Fitting an antibody to a helical site on a TNase-like protein

The site on this TNase-like domain-containing protein from Sphingosinicella microcystinivorans posed a problem of mixed chemistry. Its helices and loops set leucines, alanines and methionines beside charged side chains, so a binder had to cover greasy surface without stranding polar groups. All structures and binding outcomes here were computed, and experiments might tell a different story.

Target sequence: MFAAALILSCIAPSVHDGDSLRCQGERVRLVGIDAPEMADSPRCKDGRRARSDCHEGRAVTSRDLLRSLTRGEVRCTVTGRDTYGRVLARCVSDGVDLNKAMLRAGMARRYR

Starting antibody Fv: VH: DVQLQESGPSLVKPSQTLSLTCSVTGDSIEYFVGSWIRKFPGNRLEYMGYVDIRGITNYNPSLKSRISITRDTSKNQYYLDLNSVTTEDTATYYCANIFLDYWGQGTLVTVSA VL: DIVLTQSPATLSVTPGNSVSLSCRASQSIRYDLHWYQQKSHESPRLLIKAASERVSGIPSRFSGSGSGTDFTLSINSVETEDFGMYFCQQYYQKPPTFGGGTKLEIK

Here is the predicted structure of the unmutated complex.
Amino acid sequence: MFAAALILSCIAPSVHDGDSLRCQGERVRLVGIDAPEMADSPRCKDGRRARSDCHEGRAVTSRDLLRSLTRGEVRCTVTGRDTYGRVLARCVSDGVDLNKAMLRAGMARRYR
Amino acid sequence: DVQLQESGPSLVKPSQTLSLTCSVTGDSIEYFVGSWIRKFPGNRLEYMGYVDIRGITNYNPSLKSRISITRDTSKNQYYLDLNSVTTEDTATYYCANIFLDYWGQGTLVTVSA
Amino acid sequence: DIVLTQSPATLSVTPGNSVSLSCRASQSIRYDLHWYQQKSHESPRLLIKAASERVSGIPSRFSGSGSGTDFTLSINSVETEDFGMYFCQQYYQKPPTFGGGTKLEIK
């Protein structure tokens, strides 16, 4: 007997940035990608050190793409959790692999 | 190697619609987000807008309802339509990717009676 | 819209000398300032992204600095192929906007 895959499914999930969404009450991070940081992110509000990955316009553009891709049903295959408790997943919506789409569109970069 | 090439008429009469094509080679536009930029005489550059992979658009408010950007993945092309042109729309038009890393060669469009 | 003001409008230089080009933003754009070069009859070419990050393949004589509202592109020991137009561009806030350009020409 092999373990059942964990799948989260939701309709039009809320999208905060270009690599995260909320589905079934979980914070889901698209595994293996890193999108530009939103200006209101805690990482960008820390004035003690400038952060070159804080690009509000690029972050909004990246978020807007992910929102346009997730207007219908989204299915996320869970691959784990990160140290912050976010669900790590690969997600598909309307036949589009979201992790791949964000990378290919230049809206996110590859991340371990 | 992704390459972008603009094409269309070089002369358009006032009040007509300016229609341009961006042909993409070297990769599929299935996951490409295409944008349009224009450069006026005098070297002023203006970002016009983009169309995403679902066909959702984001336009510069300065162009309001005059602009339409569309795509056709079967032809690997993006399109720009600019309605009701005047001589002030005379410019070199470029297509590019979303964050302007890759630009086409540009095509000069003159709007003249 | 965020206005980018480039100065000077024209900069005449003898090859071998160094120059600095200025770009000022009408409000803080943090580090979201990008520099392009455009030679006659060519499309714009990205040189520097995020104020100071040189794009792969761009010669080390090009460097960028600044943050917030004041940004500088420096060209050490200008070469003859460097003559042309230089534009700054921001994408900190939609719509993206460009500066008016600086023409670098031979003295």

H: and L: mark the antibody's heavy and light chains, and residues without a prefix belong to the target. Numbering runs sequentially along each chain, not by an antibody convention. Each candidate was compared with the parent sequence, meaning the best design up to that point.

1. L:D32E lengthened an aspartate in CDR-L1 that only grazed His55 and Arg58. The candidate ranked about the same and was not kept. The glutamate lay against His55 and Glu56 and hydrogen-bonded to the backbone of Glu56 and Gly57, but L:Tyr91 lost contacts with Gly57 and Arg58. Gains and losses may have cancelled.

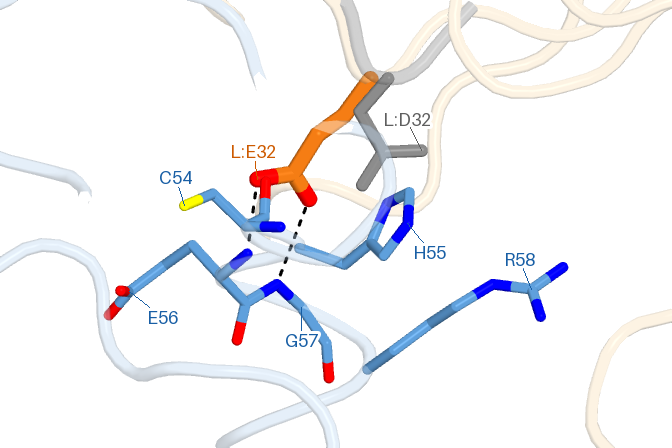
L:D32E near Cys54, His55, Glu56, Gly57 and Arg58, with the old side chain gray, the new one orange and target residues blue. Only one of the repeated predictions is pictured each time, with dashes for its possible hydrogen bonds; the text counts only contacts that most of the models share.

2. H:Y31L replaced a CDR-H1 tyrosine that rested on Lys100, Ala101 and Arg104 and made a backbone hydrogen bond with Ala105. It ranked worse, so the tyrosine stayed. Leucine preserved all these contacts, which leaves the result unexplained, though a broad ring may cover the long stems of lysine and arginine better.

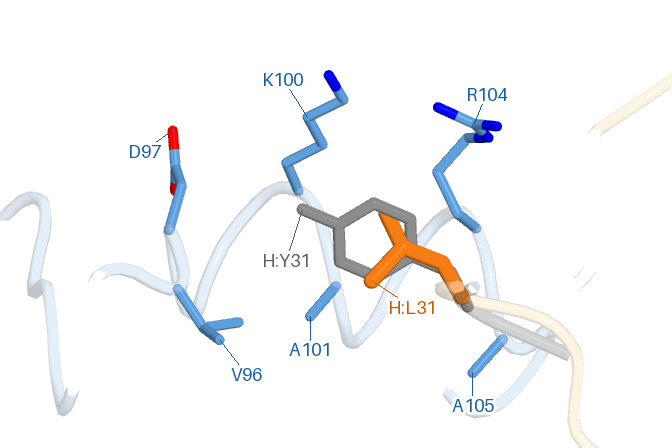
H:Y31L among Val96, Asp97, Lys100, Ala101, Arg104 and Ala105.

3. H:D52F/L:Y31H changed a CDR-H2 aspartate that touched Leu65 and hydrogen-bonded to Ser68, along with a CDR-L1 tyrosine lying on Ala50. This pair ranked better and became the parent sequence. The antibody shifted, H:Phe52 settled against Leu69 and Ala105, and L:His31 found no stable partner. A ring plausibly suited this hydrophobic patch better than a carboxylate, but neither substitution was tested alone.

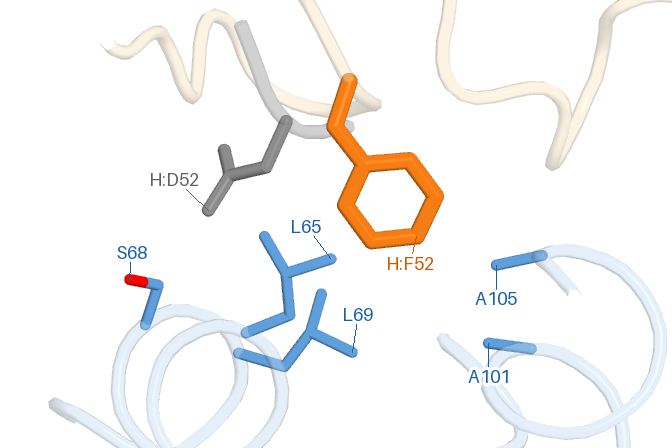
H:D52F with Leu65, Ser68, Leu69, Ala101 and Ala105.

4. H:I53F/L:P96A altered a CDR-H2 isoleucine touching Leu69 and Val96, and a CDR-L3 proline with no lasting target contact. The ranking hardly moved, and the parent sequence stood. Phenylalanine met the same residues as isoleucine, while alanine also stayed clear of the target. The larger hydrophobe apparently had little more to cover.

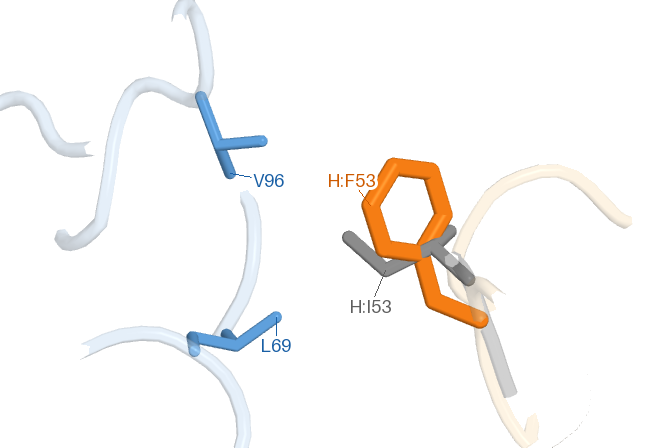
H:I53F beside Leu69 and Val96.

5. H:V33W/H:Y50W put tryptophans in place of a CDR-H1 valine that brushed Leu65 and Ala105 and a CDR-H2 tyrosine that leaned on Leu65. The candidate ranked far worse and was dropped. No reliable binding arrangement emerged, so there were no new contacts to interpret. Crowding around Leu65 was a possible cause, with either ring or both responsible.

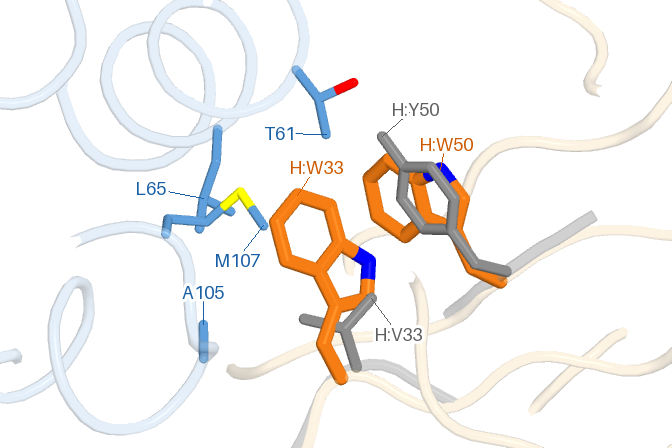
H:V33W/H:Y50W with Thr61, Leu65, Ala105 and Met107.

6. L:D32R reversed the charge of an aspartate that now hydrogen-bonded to the Gly57 backbone. The result ranked worse and was set aside. Arginine gave up that bond and barely reached Ala39. Since glutamate had been tolerated earlier, this position probably favored a carboxylate able to accept hydrogen bonds from the target's backbone, which an arginine side chain cannot do.

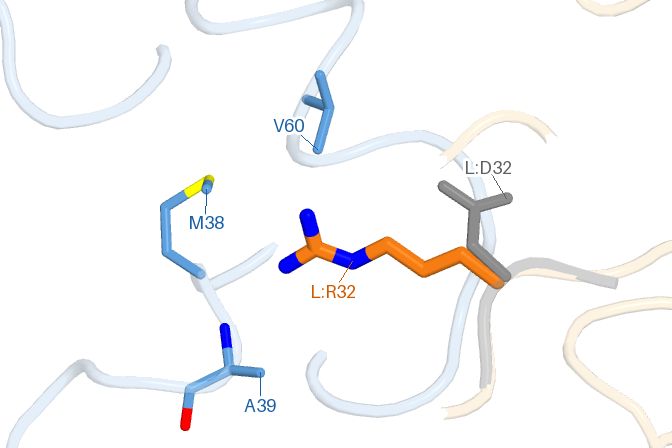
L:D32R near Met38, Ala39 and Val60, with the old binder laid onto the new pose.

7. L:R30W exchanged a CDR-L1 arginine that only skimmed Ala39 and Glu56. It ranked better and was carried forward. The tryptophan lay across Ala39, Cys44 and Cys54, while L:His31 and L:Tyr91 gained hydrogen bonds to the backbone of Cys54 and Gly57, respectively. A flat indole likely suited this small nonpolar surface better than a flexible, charged chain, and may have steadied the surrounding loops.

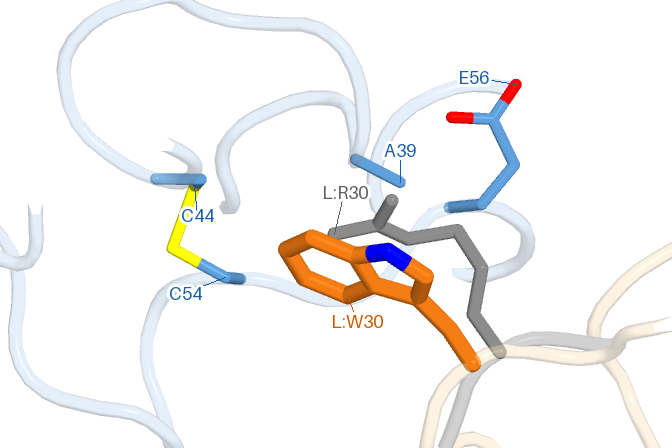
L:R30W with Ala39, Cys44, Cys54 and Glu56.

8. H:I98V/L:K94Y shortened a CDR-H3 isoleucine in contact with Met107 and replaced a CDR-L3 lysine that formed a salt bridge with Asp64. Together they ranked better, giving a new parent sequence. Valine only brushed Thr61 and Met107, and tyrosine made no steady contact, so the changed residues did not explain the gain. Slight reseating may have helped, as H:Val33 met Leu65, L:Asp32 met His55 and the L:Ala50 backbone hydrogen-bonded to Arg51.

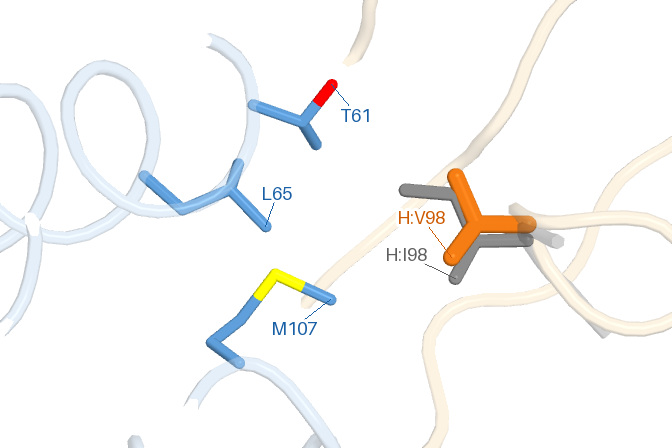
H:I98V near Thr61, Leu65 and Met107.

9. H:F52G/L:D32P removed the ring spanning Leu65, Leu69 and Ala105, and the aspartate that touched His55 and bonded to the backbone of Glu56 and Gly57. This combination ranked far worse and was discarded. Glycine lost hold of the target, and proline kept His55 without the hydrogen bonds. Both hydrophobic and polar anchoring probably suffered, in unknown proportions.

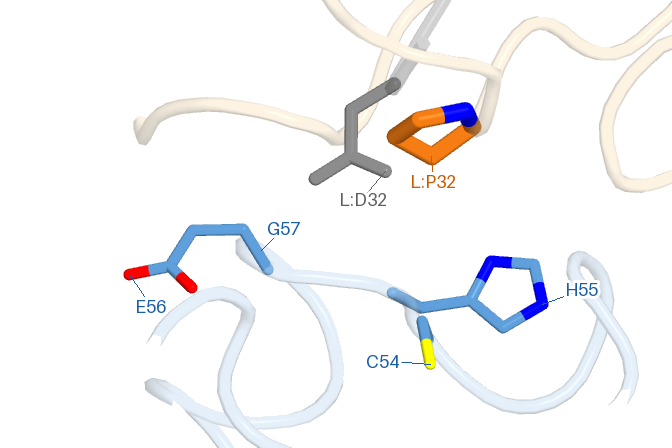
L:D32P with Cys54, His55, Glu56 and Gly57.

10. H:V33L/L:Y92R enlarged the valine on Leu65 and replaced a CDR-L3 tyrosine resting against Glu56. The parent sequence was retained, as the candidate ranked far worse. Leucine reached Met107 as well as Leu65, and arginine still touched Glu56, but the salt bridge from H:Asp27 to Arg104 disappeared. The interface may have been unsettled more widely, though this pair alone could not show which substitution was responsible.

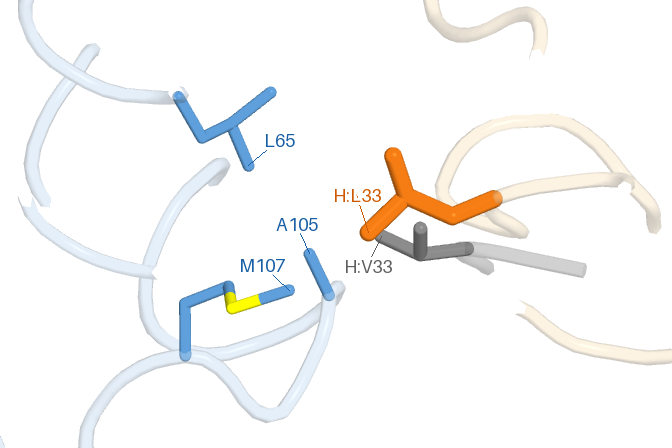
H:V33L among Leu65, Ala105 and Met107.

11. H:I56T/L:S52G changed a CDR-H2 isoleucine lying on Ser68 and Leu69 and a CDR-L2 serine hydrogen-bonded to Arg51. The candidate came out about level and was not adopted. Threonine merely grazed Ser68, glycine made no lasting contact, and H:Phe52 traded Leu69 for Thr61 and Asp64. The lost interactions were perhaps minor, or offset by that rearrangement.

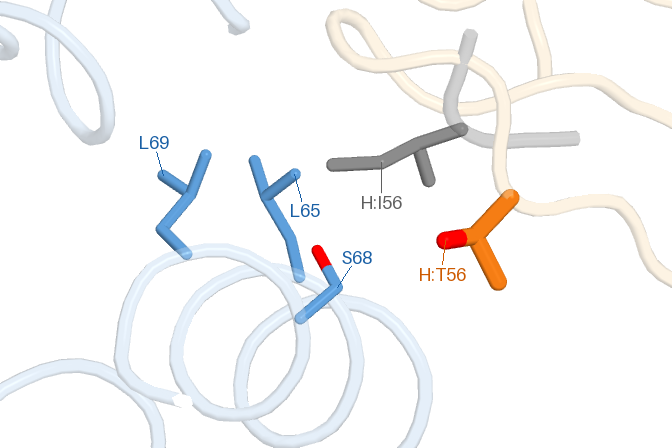
H:I56T near Leu65, Ser68 and Leu69.

12. L:Y92R, now on its own, replaced the tyrosine against Glu56. It ranked far worse and was rejected, so this substitution could have accounted for the decline of candidate 10 without H:V33L. Arginine touched Glu56 but formed no salt bridge with it. H:Asp27 again lost Arg104, and L:Trp30 lost Met38. The ring may have helped seat the whole antibody, although the local contacts did not show how.

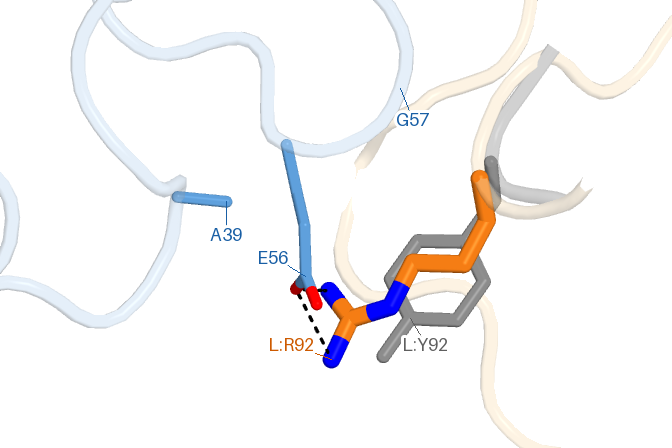
L:Y92R with Ala39, Glu56 and Gly57.

13. H:F99L/L:A50G trimmed a CDR-H3 phenylalanine covering Arg58, Thr61 and Met107, and a CDR-L2 alanine that touched Arg51 and bonded to it through its backbone. The pair ranked far worse and went no further. Leucine no longer reached Thr61, glycine let go of Arg51 and only skimmed His55, and L:Trp30 lost Met38 and Cys44. Either smaller residue could have loosened the fit.

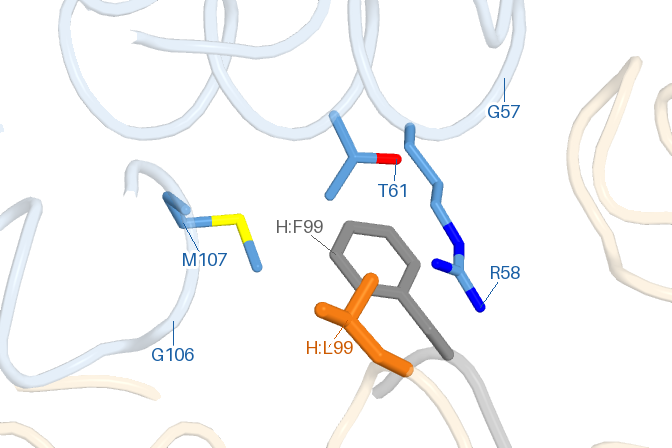
H:F99L among Gly57, Arg58, Thr61, Gly106 and Met107.

14. H:V33F/L:H31R replaced the valine on Leu65 and a histidine that by now lay against Arg51 and hydrogen-bonded to both it and the Cys54 backbone. This candidate ranked worse and was not kept. The antibody shifted: H:Phe33 touched Leu65 and Ala105, L:Arg31 rested on Ala50, and H:Phe52 left Leu69 and Ala105. The new ring may have displaced H:Phe52, or the new positive charge may have sat poorly near Arg51.

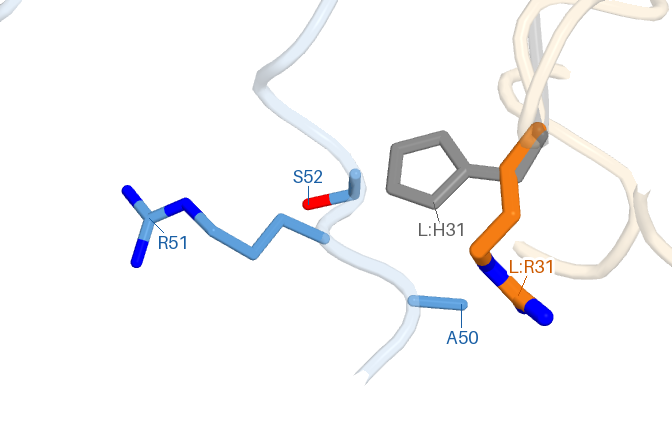
L:H31R near Ala50, Arg51 and Ser52, with the old binder laid onto the new pose.

15. H:F99D/L:A50T introduced polar side chains in place of the phenylalanine over Arg58, Thr61 and Met107 and the alanine at Arg51. It ranked far worse, leaving the parent sequence unchanged. The antibody moved, and neither new residue held on to the target. Aspartate was probably a poor cover for Met107, and threonine may have fitted badly at Arg51, but these positions were only ever changed together.

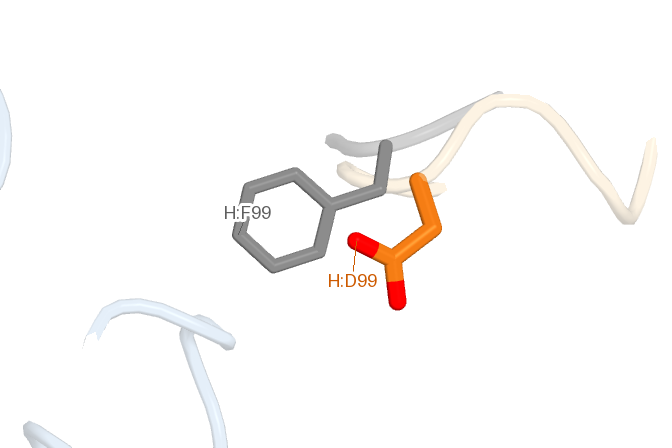
H:F99D with the old binder laid onto the new pose and no target residue close enough to be drawn.

The best design overall was candidate 8, carrying H:D52F/H:I98V/L:R30W/L:Y31H/L:K94Y. It ranked far better than the starting antibody, and its interface was predicted with confidence.

Final sequence: VH: DVQLQESGPSLVKPSQTLSLTCSVTGDSIEYFVGSWIRKFPGNRLEYMGYVFIRGITNYNPSLKSRISITRDTSKNQYYLDLNSVTTEDTATYYCANVFLDYWGQGTLVTVSA VL: DIVLTQSPATLSVTPGNSVSLSCRASQSIWHDLHWYQQKSHESPRLLIKAASERVSGIPSRFSGSGSGTDFTLSINSVETEDFGMYFCQQYYQYPPTFGGGTKLEIK

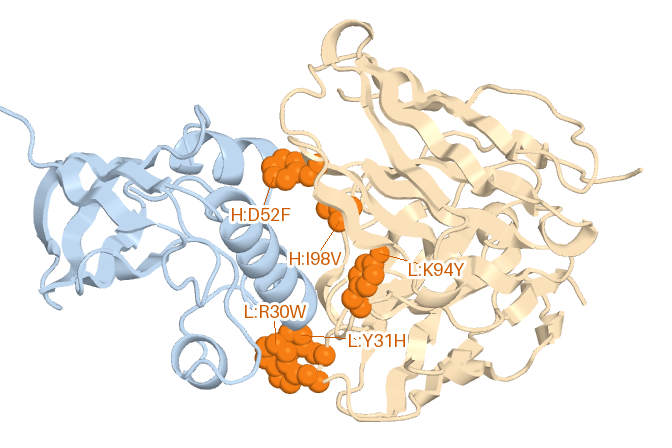
The whole final complex, with the target pale blue, the binder pale orange and side chains that differ from the start as orange spheres.

The predictions favored hydrophobic side chains on the target's nonpolar patches. L:Trp30, the only improvement made by a single substitution, covered Met38, Ala39, Cys44, Cys54 and His55. H:Phe52 lay over Leu65, Leu69 and Ala105, supported by H:Val33, H:Tyr50 and H:Ile53, while H:Phe99 covered Arg58, Thr61 and Met107. Tyrosine was preferred over leucine at H:31, beside Lys100 and Arg104, and over arginine at L:92, beside Glu56.

Around these rings, the modelled interface used well-placed polar groups: a carboxylate at L:32 for the backbone of Glu56 and Gly57, L:His31 for Arg51 and Cys54, and the L:Tyr91 backbone for Gly57. Salt bridges joined H:Asp27 to Arg104, H:Arg54 to Asp94 and H:Asp101 to Arg58, though none was tested directly.

The predictions argued most clearly against arginine at L:32 or L:92. With less certainty, because the substitutions came in pairs, they also disfavored large rings at H:33, loss of the ring at H:52 or H:99, arginine at L:31, and replacement of the small alanine at L:50.